# Side-chain swaps in a minibinder against a DsrE family protein

The target, a DsrE family protein: MKSTLLGLSLTLLTTFSHAEQTKPAIEGFGFYYDVPNHAPIAEQATFKVVFDVADAAQKGKQNNSINSLARFINMHIAHGVKPENIQLALVVHGGASVDLLENSFYKQRFNSDNKNQQLISQLLAHNTVVYVCGQSATHMKVKQEQLIPGVQMALSAMTAHALLQQQGYTLNPF

The starting binder, 80 residues long: MSREERQRRRQVLIDEISAIAEKHPDAIVAALRQIGIKFTPPDSDSTAEKADLIKMMLEDDALPEEDLRRLLAVLKEAFK

Co-folded model of the target and the binder:
């Protein structure tokens, strides 16, 4: 049975391509599990959610907590939520501030590529605002001009969270 | 079992799966789907680019060891 499926895979790909398949919102990141019998999601559901990330990835690795935003986007689009109805925010502080360094500055500091730059750039392109805590950035010696383009320096993570919540973002507690 | 022993066991699985991903990244995506995991590779013809993102996902500690074992089992059966 599995060998027959491999032999038919080209035909199946052609059929699915004709069905006007939309691309996932975030490519190469944000894998998610199938969940049978999950609680229903309303067709017109809207999500305005802020994520808080404090722990740096291991040197040269992807930040798994930042990847959770990509997972949120991908799984909800796959379950019928319109992309324009997903509005995320990422507030980065603590040691995680270095994961927001533009790749050349990350390489200078760690002698490795910043695997998070493509992830962050895709999040920014998908209706996501990204803040780094200015207190943490100052402590970690991360300057505004060294940040991935589109990342904003907030006075503090507390400031960013308070203002985002006043704008209606709910806190993702993970 | 110590944290270091668990990490070593996990890394053995990651290294073995990564070796397959270097040559057959689409097979990794198909195997993930078989165990109930959806992962969208870049829309690219580059085998190296797809392999890099799969290896990054494996190294980011996102998959528990049990899922790595299931993934490897599916891959070993497919390339038997």
């Amino acid at each position: 049975m599995k060998s027959t499926l491999l032999g038919l895979s080209l035909t199946l790909l052609t059929t699915f391509s004709h069905a006007e398949q939309t691309k996932p919102a975030i490519e190469g990141f944000g894998f998610y599990y199938d969940v049978p019998n999950h609680a229903p999601i309303a067709e017109q559901a809207t999500f305005k959610v802020v994520f808080d990330v404090a722990d740096a990835a291991q040197k040269g690795k992807q930040n798994n907590s930042i990847n959770s935003l990509a997972r949120f986007i991908n799984m909800h689009i796959a379950h019928g939520v319109k992309p324009e109805n997903i509005q995320l925010a990422l507030v980065v502080h603590g040691g995680a501030s270095v994961d927001l360094l533009e790749n050349s500055f990350y390489k200078q500091r760690f002698n490795s590529d910043n695997k998070n730059q493509q992830l962050i750039s895709q999040l920014l392109a998908h209706n996501t605002v990204v803040y780094v805590c200015g207190q943490s950035a100052t402590h970690m010696k991360v300057k505004q001009e060294q940040l991935i383009p589109g990342v904003q320096m907030a006075l503090s993570a507390m400031t960013a969270h308070a203002l985002l919540q006043q704008q209606g973002y709910t806190l993702n507690p993970f | 079992m110590s944290r270091e022993e668990r990490q070593r066991r996990r890394q053995v699985l990651i290294d073995e799966i990564s070796a397959i991903a270097e040559k057959h990244p689409d097979a990794i995506v198909a195997a993930l789907r078989q165990i109930g995991i959806k992962f969208t590779p870049p829309d690219s013809d580059s085998t190296a680019e797809k392999a890099d993102l799969i290896k990054m996902m494996l190294e980011d500690d996102a998959l528990p060891e049990e899922d790595l074992r299931r993934l490897l089992a599916v891959l070993k059966e497919a390339f038997k």

The site centers on a target loop running from E27 to D34, whose acidic ends flank the aromatic residues F29, F31, Y32 and Y33. Nearby lies a polar, positively charged patch that includes K61, Q62, R71 and K115.

Binder residues G36, K38 and T40 form backbone hydrogen bonds with target D34, Y32 and G28, respectively, while binder I37, F39, M57, A62 and L63 gather around target F31. All structures and binding effects described here are computed, not measured. Each variant is compared with the parent sequence, meaning the best design up to that point.

## K38Q

The K38Q swap is predicted to make the binder bind its target better. In the binder's loop, lysine lies against target Y32 and forms a salt bridge with target D34. Glutamine keeps the packing and the backbone bond to Y32, but meets D34 with a hydrogen bond. A neutral partner apparently serves well here, perhaps because an exposed charge pair gains little over contact with water. K38Q enters the parent sequence.

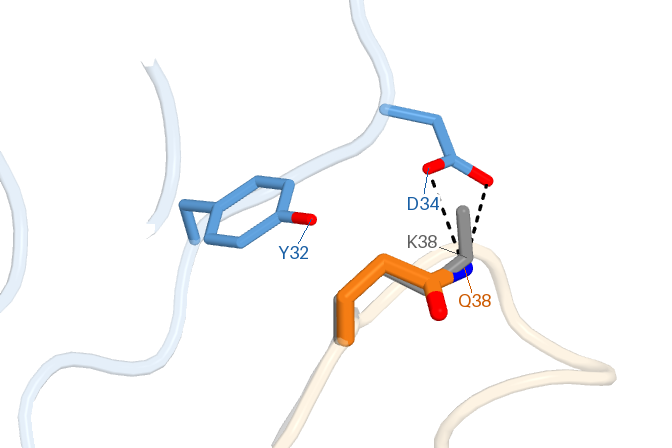
K38Q beside target Y32 and D34, with the old side chain in gray, the new one in orange and target residues in blue. In every panel, a dashed line is a polar contact in that particular model; some don't hold up in repeat predictions, and the text doesn't count them.

## D61F

With D61F, predicted binding weakens sharply. Binder D61, a loop residue, has no steady contact with the target in the parent, and the variant cannot be placed reliably on the target. The contacts therefore offer no explanation, although a bulky ring in place of a small acid could disturb the loop. D61 stays.

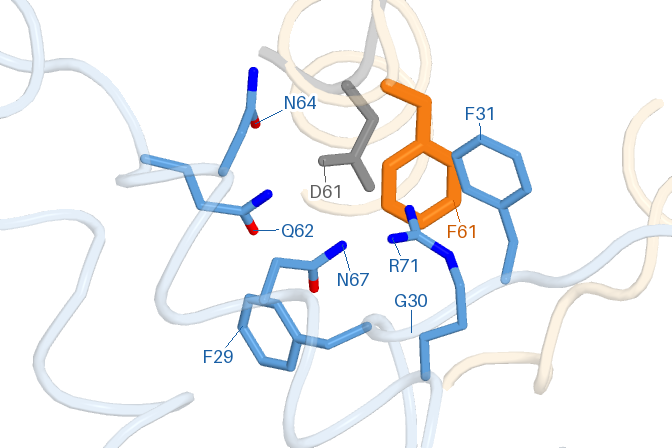
D61F laid onto the earlier design's pose, with target residues including F31, Q62, N67 and R71.

## Q38H/D43T

In silico, Q38H/D43T should raise affinity for the target. Histidine preserves the interactions of glutamine and adds packing against target D34. Farther along the binder loop, D43 sits close to the like charge of target E27; threonine removes that charge, keeps the backbone hydrogen bond and rests against E27. Binder D60 also gains salt bridges to target K61 and K115. Relief of repulsion and closer packing may both contribute, and the two swaps are carried forward together.

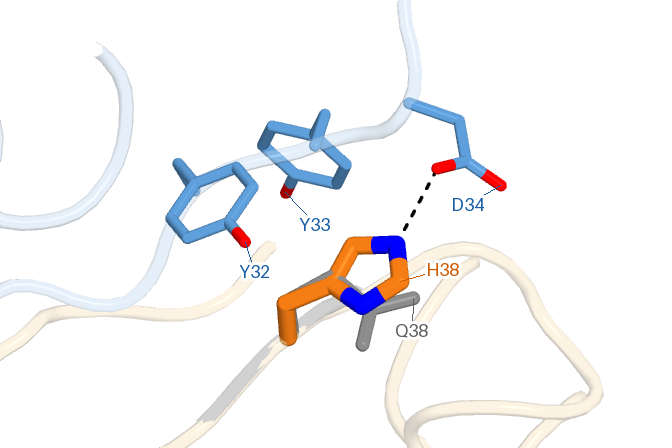
Q38H with target Y32, Y33 and D34.

## I37Q/D61T

According to the structural model, I37Q/D61T greatly decreases binding. Glutamine still lies against target F31 and Y33, but brings a polar amide to rings that previously met a hydrocarbon. In the current parent, binder D61 touches F31 and hydrogen-bonds to target Q62 and N67; threonine keeps only the F31 contact. Binder D60 loses its bridges to K61 and K115 as well. This variant alone cannot apportion the loss, and neither swap is kept.

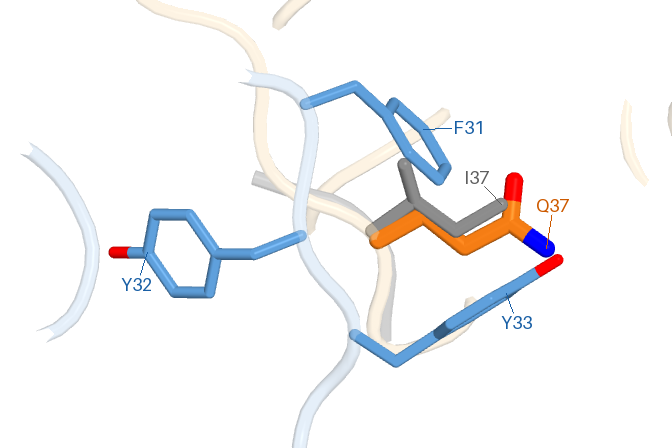
I37Q with target F31, Y32 and Y33.

## H38W

H38W leaves the binder's modelled hold on the target looser than the parent's. Tryptophan makes the same kinds of contact with target Y32 and D34 as histidine, so the local interactions do not explain the drop. Elsewhere, binder A62 gains contact with target F31 while D60 loses its bridges to K61 and K115, which may reflect a shift in how the binder sits. H38 remains.

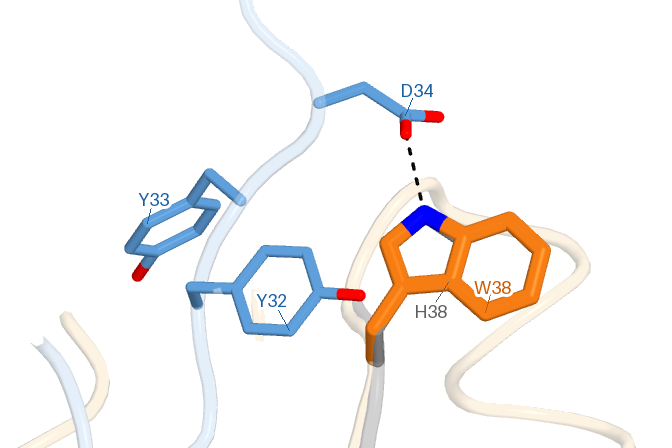
H38W with target Y32, Y33 and D34.

## I37Q

If I37Q were made alone, binding would probably be severely compromised. Isoleucine nestles against target F31 and Y33, whereas the glutamine variant yields no dependable bound structure. This swap is thus enough to cause a large predicted loss without D61T, most likely because the two rings need a nonpolar partner. The parent keeps I37.

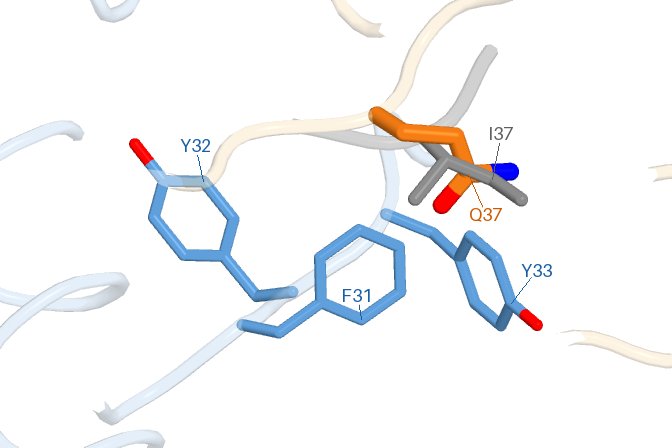
The single swap I37Q beside target F31, Y32 and Y33.

## P64A

The binder carrying P64A is expected to bind no differently from the parent. Proline and alanine both merely graze target Y33 from this loop position. Binder D60 again loses its bridges to K61 and K115, this time without evident cost, so their loss is a doubtful explanation for the H38W result. P64A is not adopted.

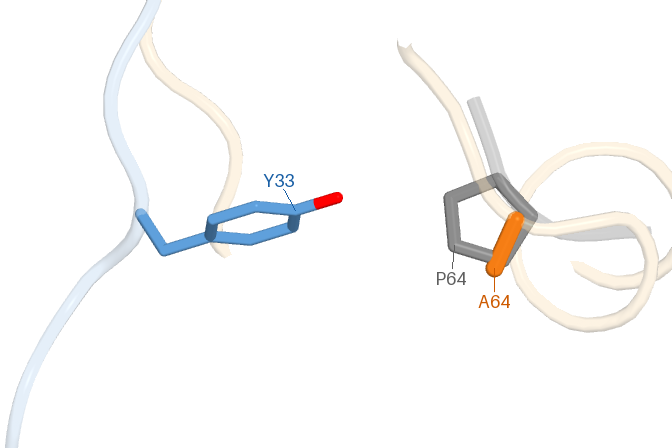
P64A near target Y33.

## H38R/P41N

With H38R/P41N, computed binding weakens. Arginine forms a salt bridge with target D34 but gives up histidine's packing against it. Binder loop residue 41 hardly reaches target E27 in either form, and the contacts of binder D60 rearrange. The result echoes the advantage of glutamine over lysine at position 38, although removing a proline could also loosen the loop. Both swaps are set aside.

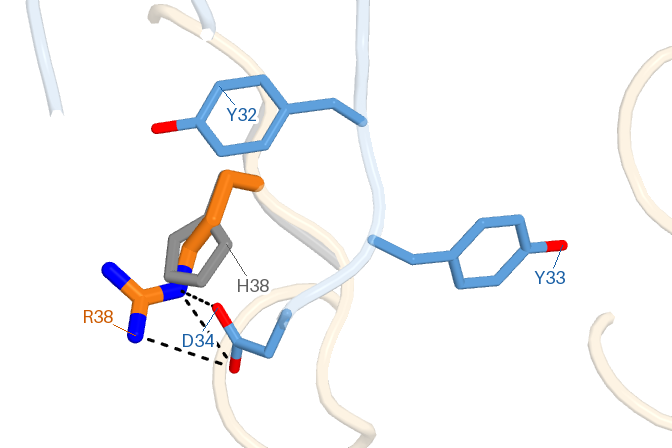
H38R with target Y32, Y33 and D34.

## L53S

In silico, L53S should increase affinity. Leucine, on the binder's third helix, presses against target G28 and F29, while serine only brushes G28. Binder T40 also loses its packing against target E27. No new contact accounts for the gain; one possibility is that a small side chain leaves the target loop more room to settle. L53S joins the parent sequence.

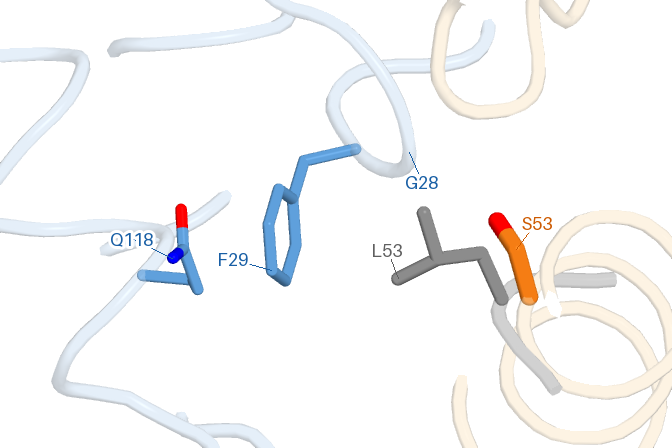
L53S with target G28, F29 and Q118.

## P42N/M56E

The structural model indicates that P42N/M56E increases binding. On the third helix, methionine lies against target F29 and K115. Glutamate leaves F29, forms salt bridges with target K61 and K115, and hydrogen-bonds to the backbone of Q62. In the binder loop, asparagine packs against target E27, which proline scarcely reaches.

Binder F39 now contacts F29, and binder E59 pairs with K61 as D60 lets go of it. Matching an acid to the target's lysines is a plausible source of the gain, but the swaps are not tested separately. Both are carried forward.

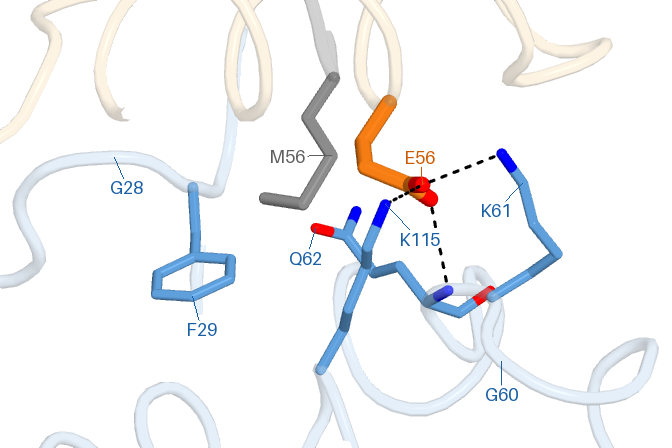
M56E with target residues including F29, K61, Q62 and K115.

## L63M

L63M leaves the predicted hold on the target about as it was. Both side chains reach from a binder loop to target F31, suggesting that either nonpolar residue covers this part of the ring adequately. The parent retains L63.

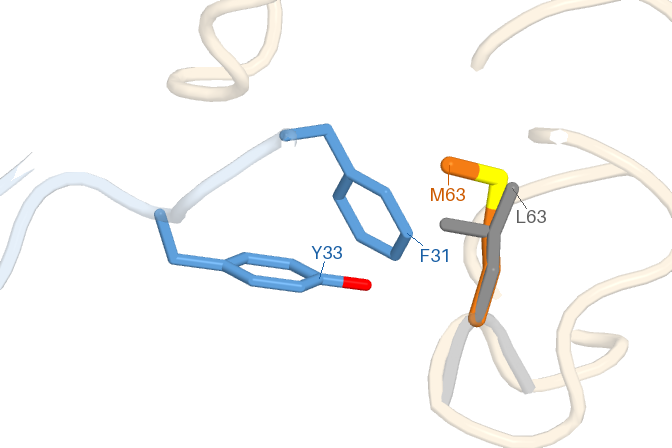
L63M with target F31 and Y33.

## K76R

If K76R were made, binding would probably be untouched. Neither residue makes lasting contact with the target from this position on the binder's fourth helix, and the positive charge is conserved. K76 stays.

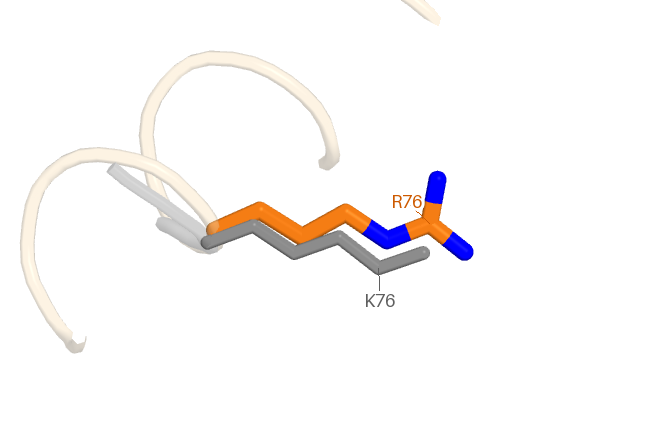
K76R, with no target residue close enough to be drawn.

## S53H/E56M

S53H/E56M is predicted to make the binder bind far worse. Histidine packs against target G28 and F29 and hydrogen-bonds to Q118 and the G28 backbone. Methionine still touches target Q62 and K115 but lacks glutamate's salt bridges and hydrogen bond. Binder F39 also loses F29, and T43 loses its bonds to E27. Crowding at 53, lost charge pairing at 56, or both may outweigh histidine's new contacts. The parent is unchanged.

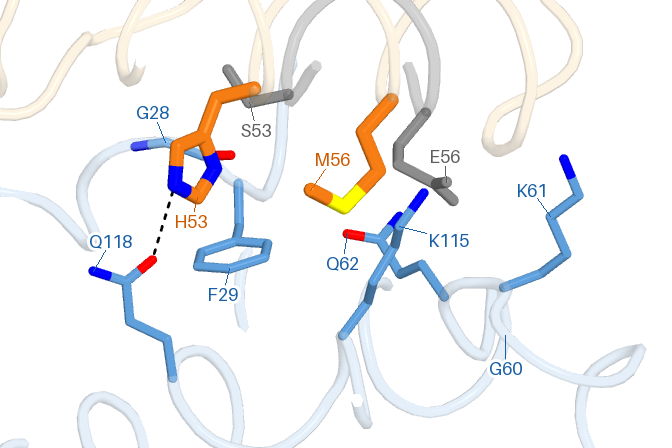
S53H and E56M with target residues including G28, F29, K61, Q62, K115 and Q118.

## F39G/A62R

With F39G/A62R, modelled binding falls steeply. Binder F39 spans target G28, F29 and F31, whereas glycine retains only a glancing contact with F31. In the binder's other contact loop, A62 skims target F31, Y33 and R71, and arginine finds no steady partner. Binder D60 also loses contacts with F31, N64 and R71. Removing the aromatic ring is a likely cause, though a positive charge near R71 could contribute. Neither swap is kept.

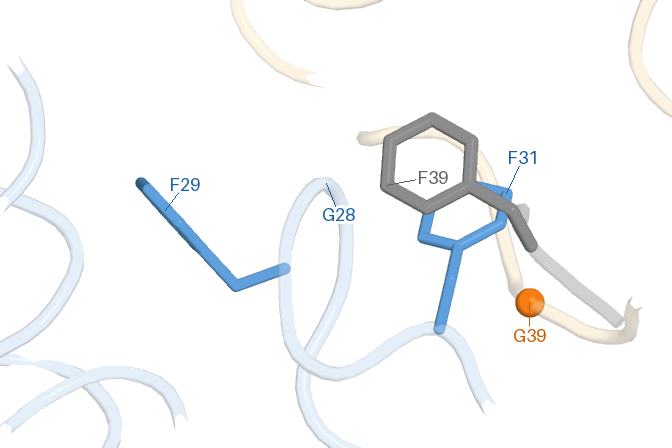
F39G with target G28, F29 and F31.

## T43S

In silico, T43S should not appreciably alter affinity. Both residues hydrogen-bond to target E27 through backbone and side chain, so threonine's extra methyl group appears dispensable. T43 remains.

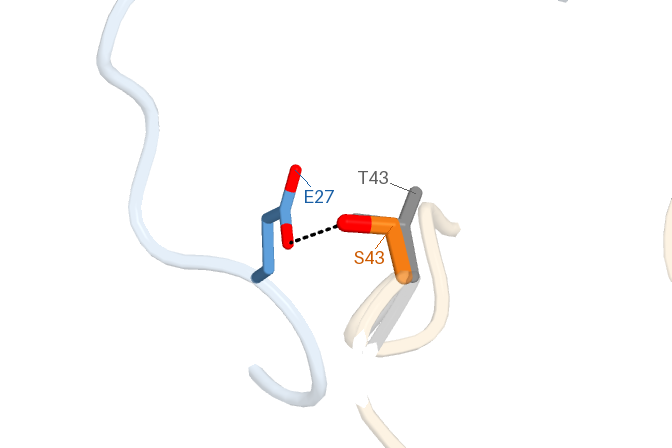
T43S beside target E27, with the old binder laid onto the new pose.

## K38H/P42N/D43T/L53S/M56E

The best design overall is the parent sequence established by P42N/M56E, and it is predicted to bind far better than the starting binder.

Its sequence: MSREERQRRRQVLIDEISAIAEKHPDAIVAALRQIGIHFTPNTSDSTAEKADSIKEMLEDDALPEEDLRRLLAVLKEAFK

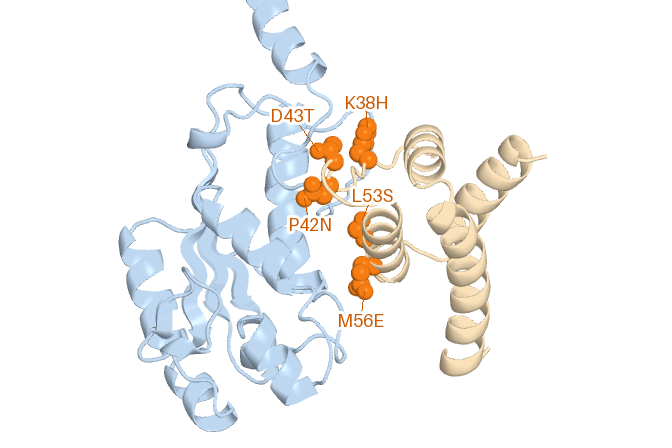
The final complex, with the target in pale blue, the binder in pale orange and side chains that differ from the start as orange spheres.

## What the target asks of a binder

The predictions favor a binder loop whose backbone pairs with target G28, Y32 and D34, supported by nonpolar side chains around target F31. Isoleucine at binder position 37 has the most direct support, while the case for an aromatic ring at 39 rests on its contacts and a double swap. M57 and either leucine or methionine at 63 complete the cluster.

Around this core, the favored binder has a neutral, medium-sized hydrogen-bonding residue at 38, a small hydroxyl-bearing residue at 43 facing target E27, and a small residue at 53. Its acids D52, E56, E59 and D60 complement the target's K61, K115 and R71.

The predictions argue against a polar residue at 37, tryptophan or lysine at 38, and phenylalanine at 61. With less certainty, because the swaps come in pairs, they also discourage arginine at 38 or 62, glycine at 39, an acid at 43, histidine at 53 and loss of the acid at 56.